A nanobody against a bacterial iron-sulfur cluster carrier protein

Our starting design is a nanobody that lays its CDR1 loop along an exposed strand of a bacterial iron-sulfur cluster carrier protein, with CDR2 against a neighbouring helix and CDR3 at the margin. All structures and outcomes here are computed, with effects on binding predicted from modelled interfaces rather than measured.

The target sequence: MASDNEANLLPTPDQIESALEGVLDPELGVNIVALGLIYGIEVSPEGIVQLRMTMTTPACPLRTYLARQIAMQLSRIGGITGLRIEWVWDPPWTPEKMRPTARQQLGFPA

The starting nanobody: QVQLVESGGGLVQPGRSLRLSCAASGYVTSFLRMAWYRQAPGKQRELVASIDVARNTEYADSVKGRFTISRDNGKNTVYLQMNSLKPEDTAVYYCNVPGLDYWGQGTQVTVSS

A model of the two together, with the target as the first chain:
Amino acid sequence: MASDNEANLLPTPDQIESALEGVLDPELGVNIVALGLIYGIEVSPEGIVQLRMTMTTPACPLRTYLARQIAMQLSRIGGITGLRIEWVWDPPWTPEKMRPTARQQLGFPA
Amino acid sequence: QVQLVESGGGLVQPGRSLRLSCAASGYVTSFLRMAWYRQAPGKQRELVASIDVARNTEYADSVKGRFTISRDNGKNTVYLQMNSLKPEDTAVYYCNVPGLDYWGQGTQVTVSS
């Protein structure tokens, strides 16, 4: 069994995803996880979180704002030293990527 | 491939001010905490100040009230404003990301008559 030292306290991708539910898209008022914007999460041994993520539209000017909000949310988790965001557009985002609750909140069919 | 570049050091008289800058370049969107350390001749490197993305700060007791750490929004750039400099502040000042072994070359600060 792994010891209870600091290396075993790195957050898991699931813990990162849960924390990201605290980050809202400011135009839609829905969290970025529920919108289906997170395509991948990796955590390096050094505590750098790599996010592959997208936007609902490719021309959205909110990248810097969201990056800051994500960094602030992740700073509340122990073991994280840095954040790298890879903005991806393939596959393109569609409303079908949303969780059912987000679709209902935004008035999309179930 | 992260590089930390310190600047702003120099020779100044006691009581004067200097402003240090550290820019991080490379593949990281944001480091969650950045810090300044210093190492005087014959001494171990010591933490001077640190700041996180929410701008929570820590200071060594020896610099409280004289030094101020700050960072730019949306950049991995951190500053150290050093006021009321004393000869005992003479050291090489290093920028670092706590928890990572990324160190710059440092910038020399010399406070002397």

Numbering runs sequentially along each chain, not by an antibody scheme. The binder's Thr29 and Ser30 pair backbone to backbone with the target's Leu83, and Thr29 also hydrogen-bonds to the backbone of target Ile85. Binder Leu32 pairs with target Thr81 and nestles between helix and loop. Around them, binder Tyr27 lies on target Ile48 and Arg84, and binder Val53 on target Ala71 and Met72. Each round is compared with the working design, the best so far.

We begin with L100T, in CDR3, and computed binding goes up. Leucine rested against the target's Glu46 and Thr81; threonine keeps only Thr81, while binder Phe31 settles onto target Ile48. A small polar group may suit this polar margin better. The swap enters the working design.

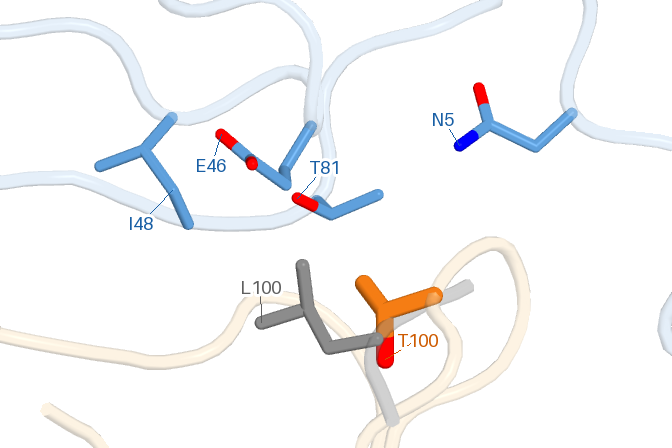
L100T near target Glu46 and Thr81, with the old side chain gray, the new one orange and target residues blue. Dashes in these pictures mark polar contacts in a single prediction; some don't hold up in repeat predictions, and the text doesn't count them.

Round two combines F31V and Y102T, and predicted affinity is lower. Valine gives up phenylalanine's contact with target Ile48 and merely grazes Thr81 and Gly82. In CDR3, threonine loses tyrosine's faint touch on target Glu46. Either loss could matter, and neither swap is kept.

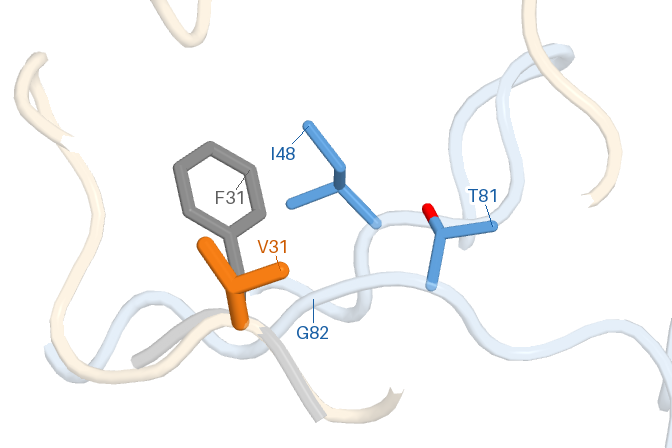
F31V with target Ile48, Thr81 and Gly82.

With T29D and A54R together, predicted binding is improved. Asp29 retains threonine's hydrogen bonds and adds contact with the target's positively charged Arg84. In CDR2, Arg54 reaches further than alanine, lying on target Met72 and hydrogen-bonding to Ser75, though close to the like charge of Arg76. Binder Val28 also gains target Ile48 and Gly82. We cannot divide the credit, and both swaps carry forward.

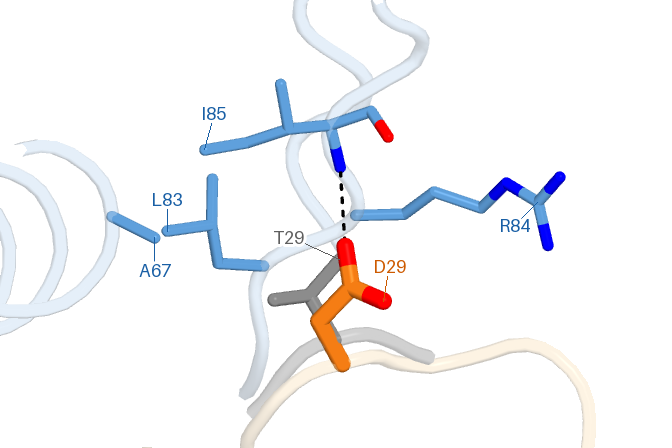
T29D with target Leu83, Arg84 and Ile85.

Next come Y27F and F31L, which leave predicted binding essentially unchanged. Phe27 stays against target Arg84 but lacks the backbone hydrogen bond Tyr27 made there, and Leu31 lets go of target Ile48. The contacts don't explain why these losses are tolerated. The working design stays as it is.

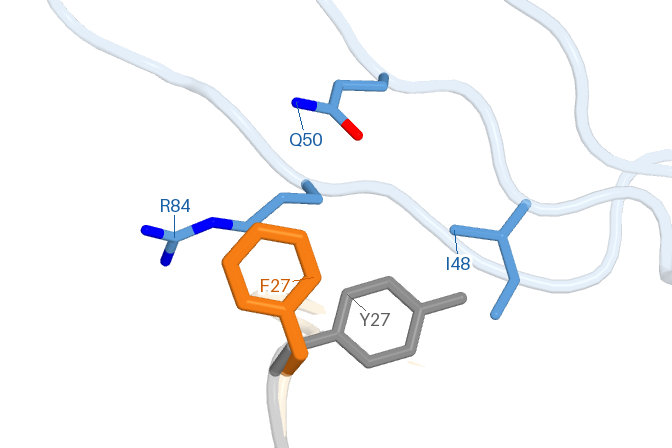
Y27F with target Ile48 and Arg84.

In round five, S30I outperforms the working design in silico. Serine offered only backbone pairing with target Leu83. Isoleucine preserves that and reaches Ala67, Arg68 and Ala71 on the target helix, probably covering nonpolar surface that serine left open. Binder Arg54 loses its bond to target Ser75, but the swap is adopted.

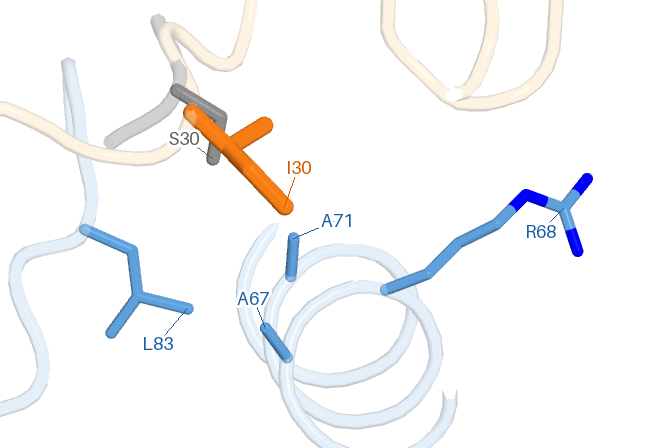
S30I with target Ala67, Arg68, Ala71 and Leu83.

For D29G, computed binding goes down. In the working design, Asp29 now forms a salt bridge with target Arg84 alongside its bonds to Leu83 and Ile85. Glycine loses all of these, and binder Val28 slips off the target too. Removing the side chain probably loosens the loop, so aspartate stays.

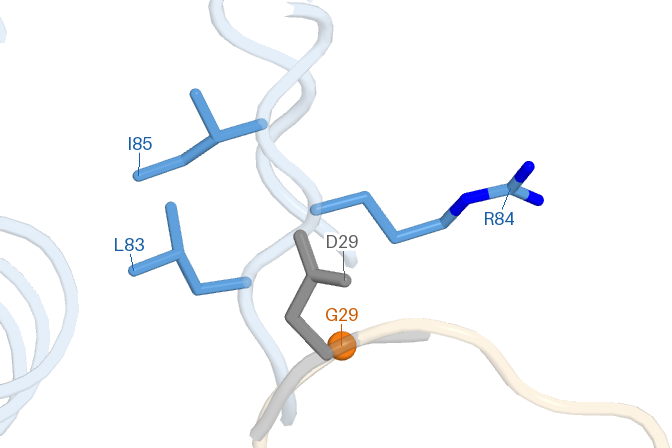
D29G with target Leu83, Arg84 and Ile85.

The pair Y27V and P98M underperforms in silico. Val27 still meets target Arg84, but without tyrosine's backbone hydrogen bond or its reach to Ile48. Methionine in CDR3, like proline, only brushes target Thr81. The visible losses are at position 27, although either swap may contribute. Both are dropped.

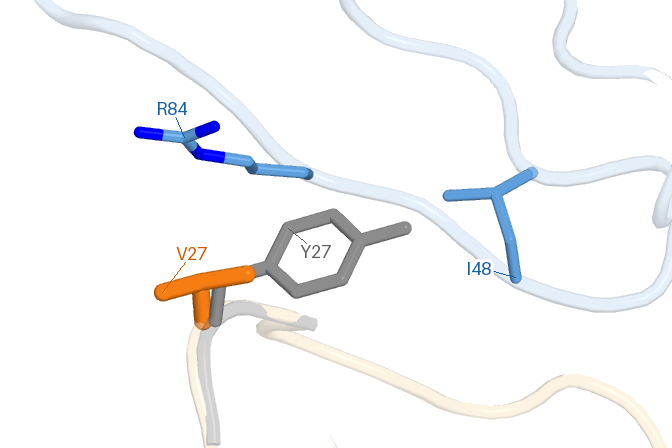
Y27V with target Ile48 and Arg84.

Round eight tries V53L, and predicted affinity is lower. Leucine meets the same target residues as valine, Ala71 and Met72, but binder Tyr27 loses target Ile48 and binder Leu32 loses target Leu74. The longer side chain may nudge CDR1 out of place. Valine remains.

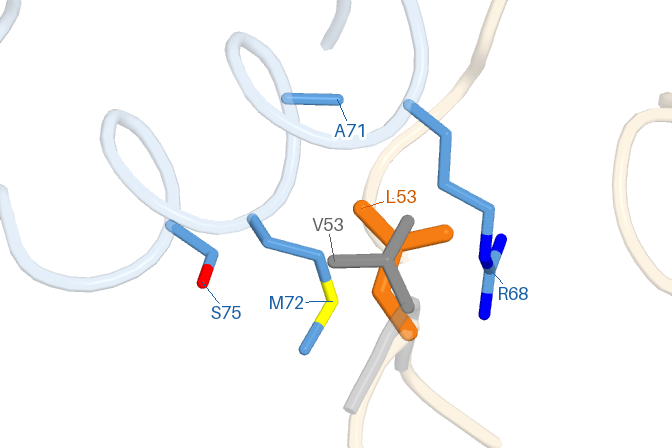
V53L with target Ala71 and Met72.

With V28I and L32I, computed binding is about level. Ile28 keeps target Ile48 but loses Gly82. Ile32 trades target Leu74 and Gly82 for Ala71, preserving the backbone bond to Thr81. Similar hydrophobic residues seem acceptable here, but the pair is not adopted.

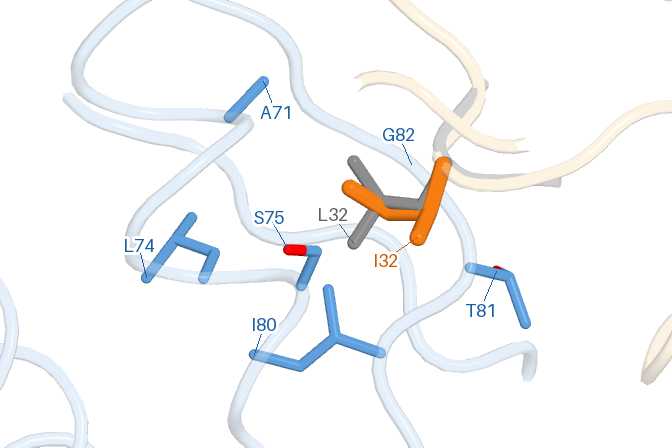
L32I with target Ala71, Leu74, Ser75, Ile80 and Thr81.

Round ten brings F31P and R54Y, and predicted binding is sharply reduced. Tyr54 escapes the like charge of target Arg76, rests on Met72 and bonds to its backbone. Pro31, like phenylalanine by now, hardly meets the target, but its neighbour Leu32 loses target Leu74. Proline may distort the paired backbone, though the swaps are not tested apart. Neither is kept.

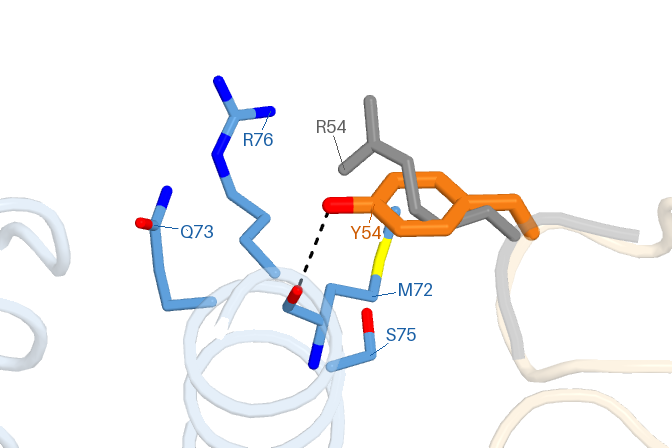
R54Y with target Met72, Ser75 and Arg76.

For Y27L with D29V, predicted affinity is far lower. The model cannot place this variant reliably, so we have no new contacts to read. Tyr27 and Asp29 both engaged target Arg84, and valine cannot replace a salt bridge, which may be part of the reason. We discard the pair.

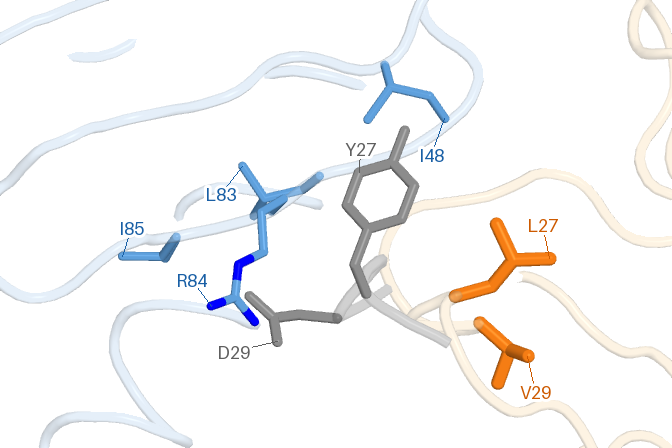
Y27L and D29V laid onto the earlier design's pose, near target Ile48, Arg84 and Ile85.

L32Q with V53Y underperforms heavily in silico, with no dependable binding position. Glutamine would bring a polar group to the target's Leu74 and Ile80, where leucine sat, and tyrosine might crowd target Ala71 and Met72, where valine fitted. These are inferences, and both swaps are set aside.

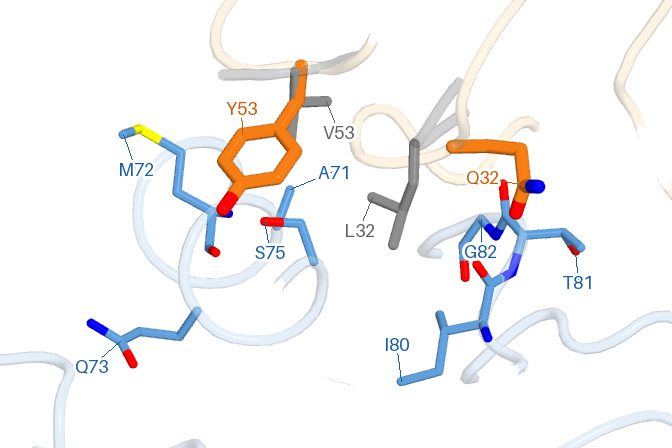
L32Q and V53Y laid onto the earlier design's pose, near target Ala71, Met72, Ser75 and Ile80.

Round thirteen is D29E, and computed binding goes down steeply. Glutamate keeps the backbone pairing with target Leu83 but touches Ala67 instead of Arg84, losing the salt bridge and the bond to Ile85. The charge is the same, so length appears to matter. Aspartate is retained.

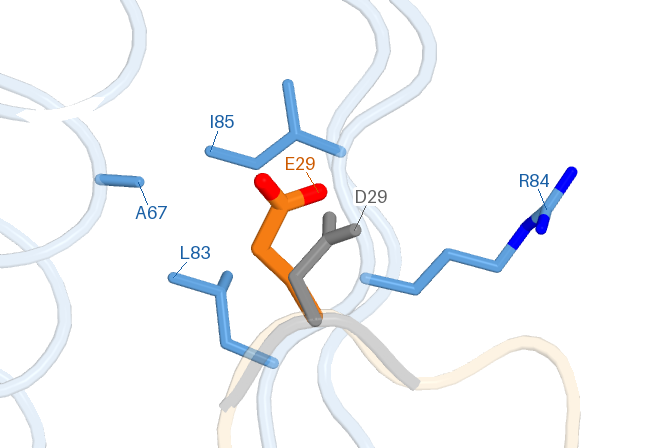
D29E with target Ala67, Leu83, Arg84 and Ile85.

When L32R joins G99V, predicted binding is greatly reduced, and the complex cannot be modelled with confidence. Arginine would put a charge in leucine's largely nonpolar niche, while valine adds bulk in CDR3 where glycine skimmed target Glu46 and Thr81. Either could be responsible, and neither goes forward.

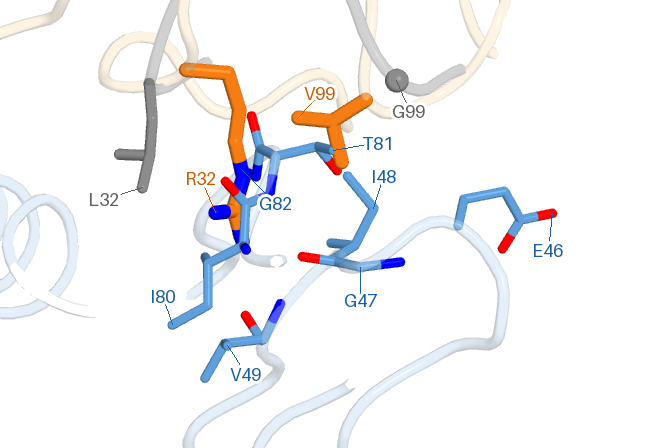
L32R and G99V laid onto the earlier design's pose, near target Glu46, Ile80 and Thr81.

Y102F leaves predicted affinity about the same. Both rings only graze target Glu46, so the hydroxyl seems to contribute little. Binder Tyr27 loses target Ile48 at no evident cost. We keep tyrosine.

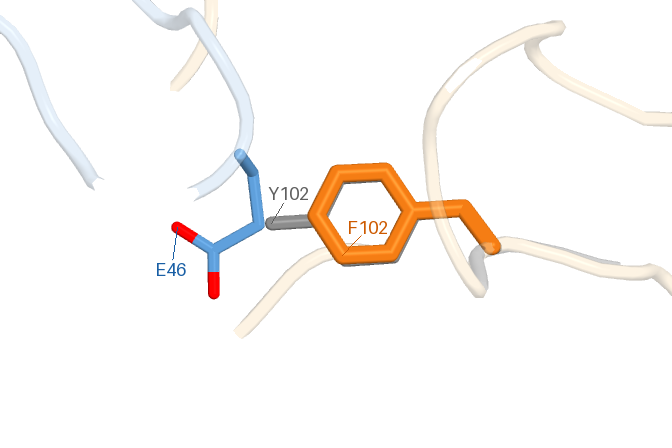
Y102F with target Glu46.

At the same position, Y102R makes computed binding go down sharply. Arginine turns that faint contact into a salt bridge with target Glu46, but binder Asp29 sits less closely against target Arg84, and Tyr27 again loses Ile48. A peripheral charge pair may pull on the main interface, though the contacts don't fully explain so large a drop. The swap is dropped.

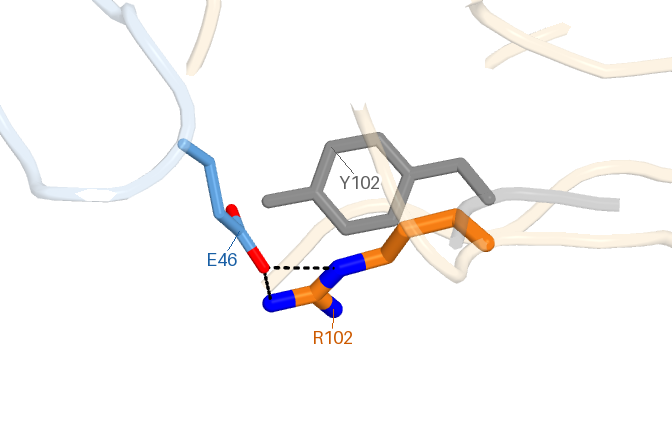
Y102R with target Glu46.

Round seventeen pairs I30F with L32A, and predicted affinity is much lower, with no trustworthy placement on the target. Phenylalanine may be too bulky where isoleucine met the helix, and alanine would leave leucine's niche mostly empty. The working design is unchanged.

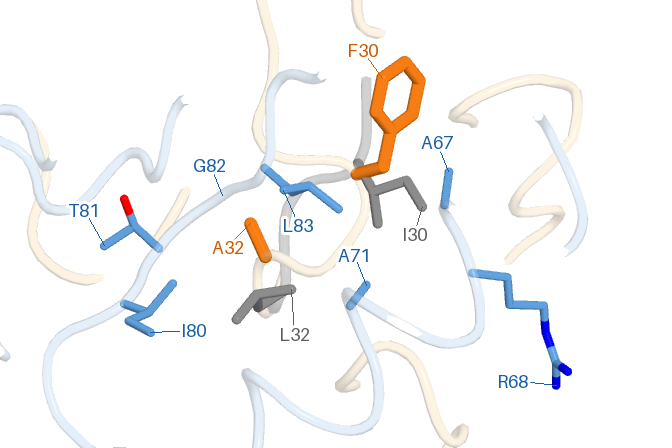
I30F and L32A laid onto the earlier design's pose, near target Ala67, Ala71, Ile80 and Leu83.

The best design overall is therefore the one from round five, carrying T29D, S30I, A54R and L100T. Its predicted binding is far better than the start's, and its interface is modelled with confidence.

Its sequence: QVQLVESGGGLVQPGRSLRLSCAASGYVDIFLRMAWYRQAPGKQRELVASIDVRRNTEYADSVKGRFTISRDNGKNTVYLQMNSLKPEDTAVYYCNVPGTDYWGQGTQVTVSS

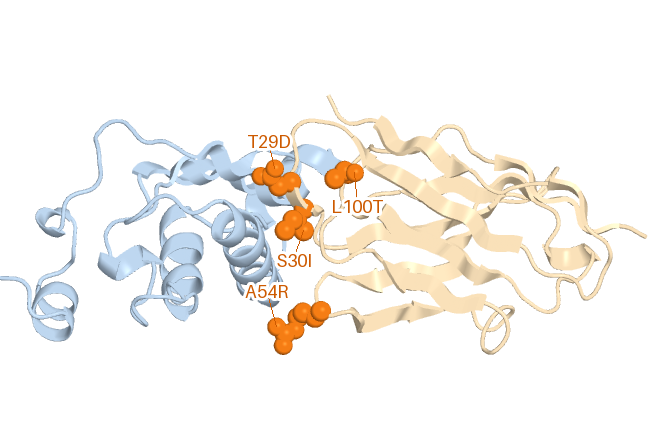
The whole final complex, with the target pale blue, the binder pale orange and side chains that differ from the start as orange spheres.

So what does this target want? The predictions favor a CDR1 whose backbone pairs with target Thr81 and Leu83. At binder position 29 they favor aspartate, short and polar, reaching both Arg84 and the Ile85 backbone of the target. Positions 30 and 32 do best with medium-sized branched hydrophobics, isoleucine against the helix and leucine in the niche by target Leu74 and Ile80. Supporting these are an aromatic at 27, a compact hydrophobic at 28, valine at 53 and threonine at 100. The separate value of Arg54 remains unknown.

The predictions argue against glycine or glutamate at 29, extra bulk at 53 and arginine at 102. Less certainly, since these came only in pairs, they disfavor proline at 31, a large ring at 30, and polar, charged or tiny side chains at 32.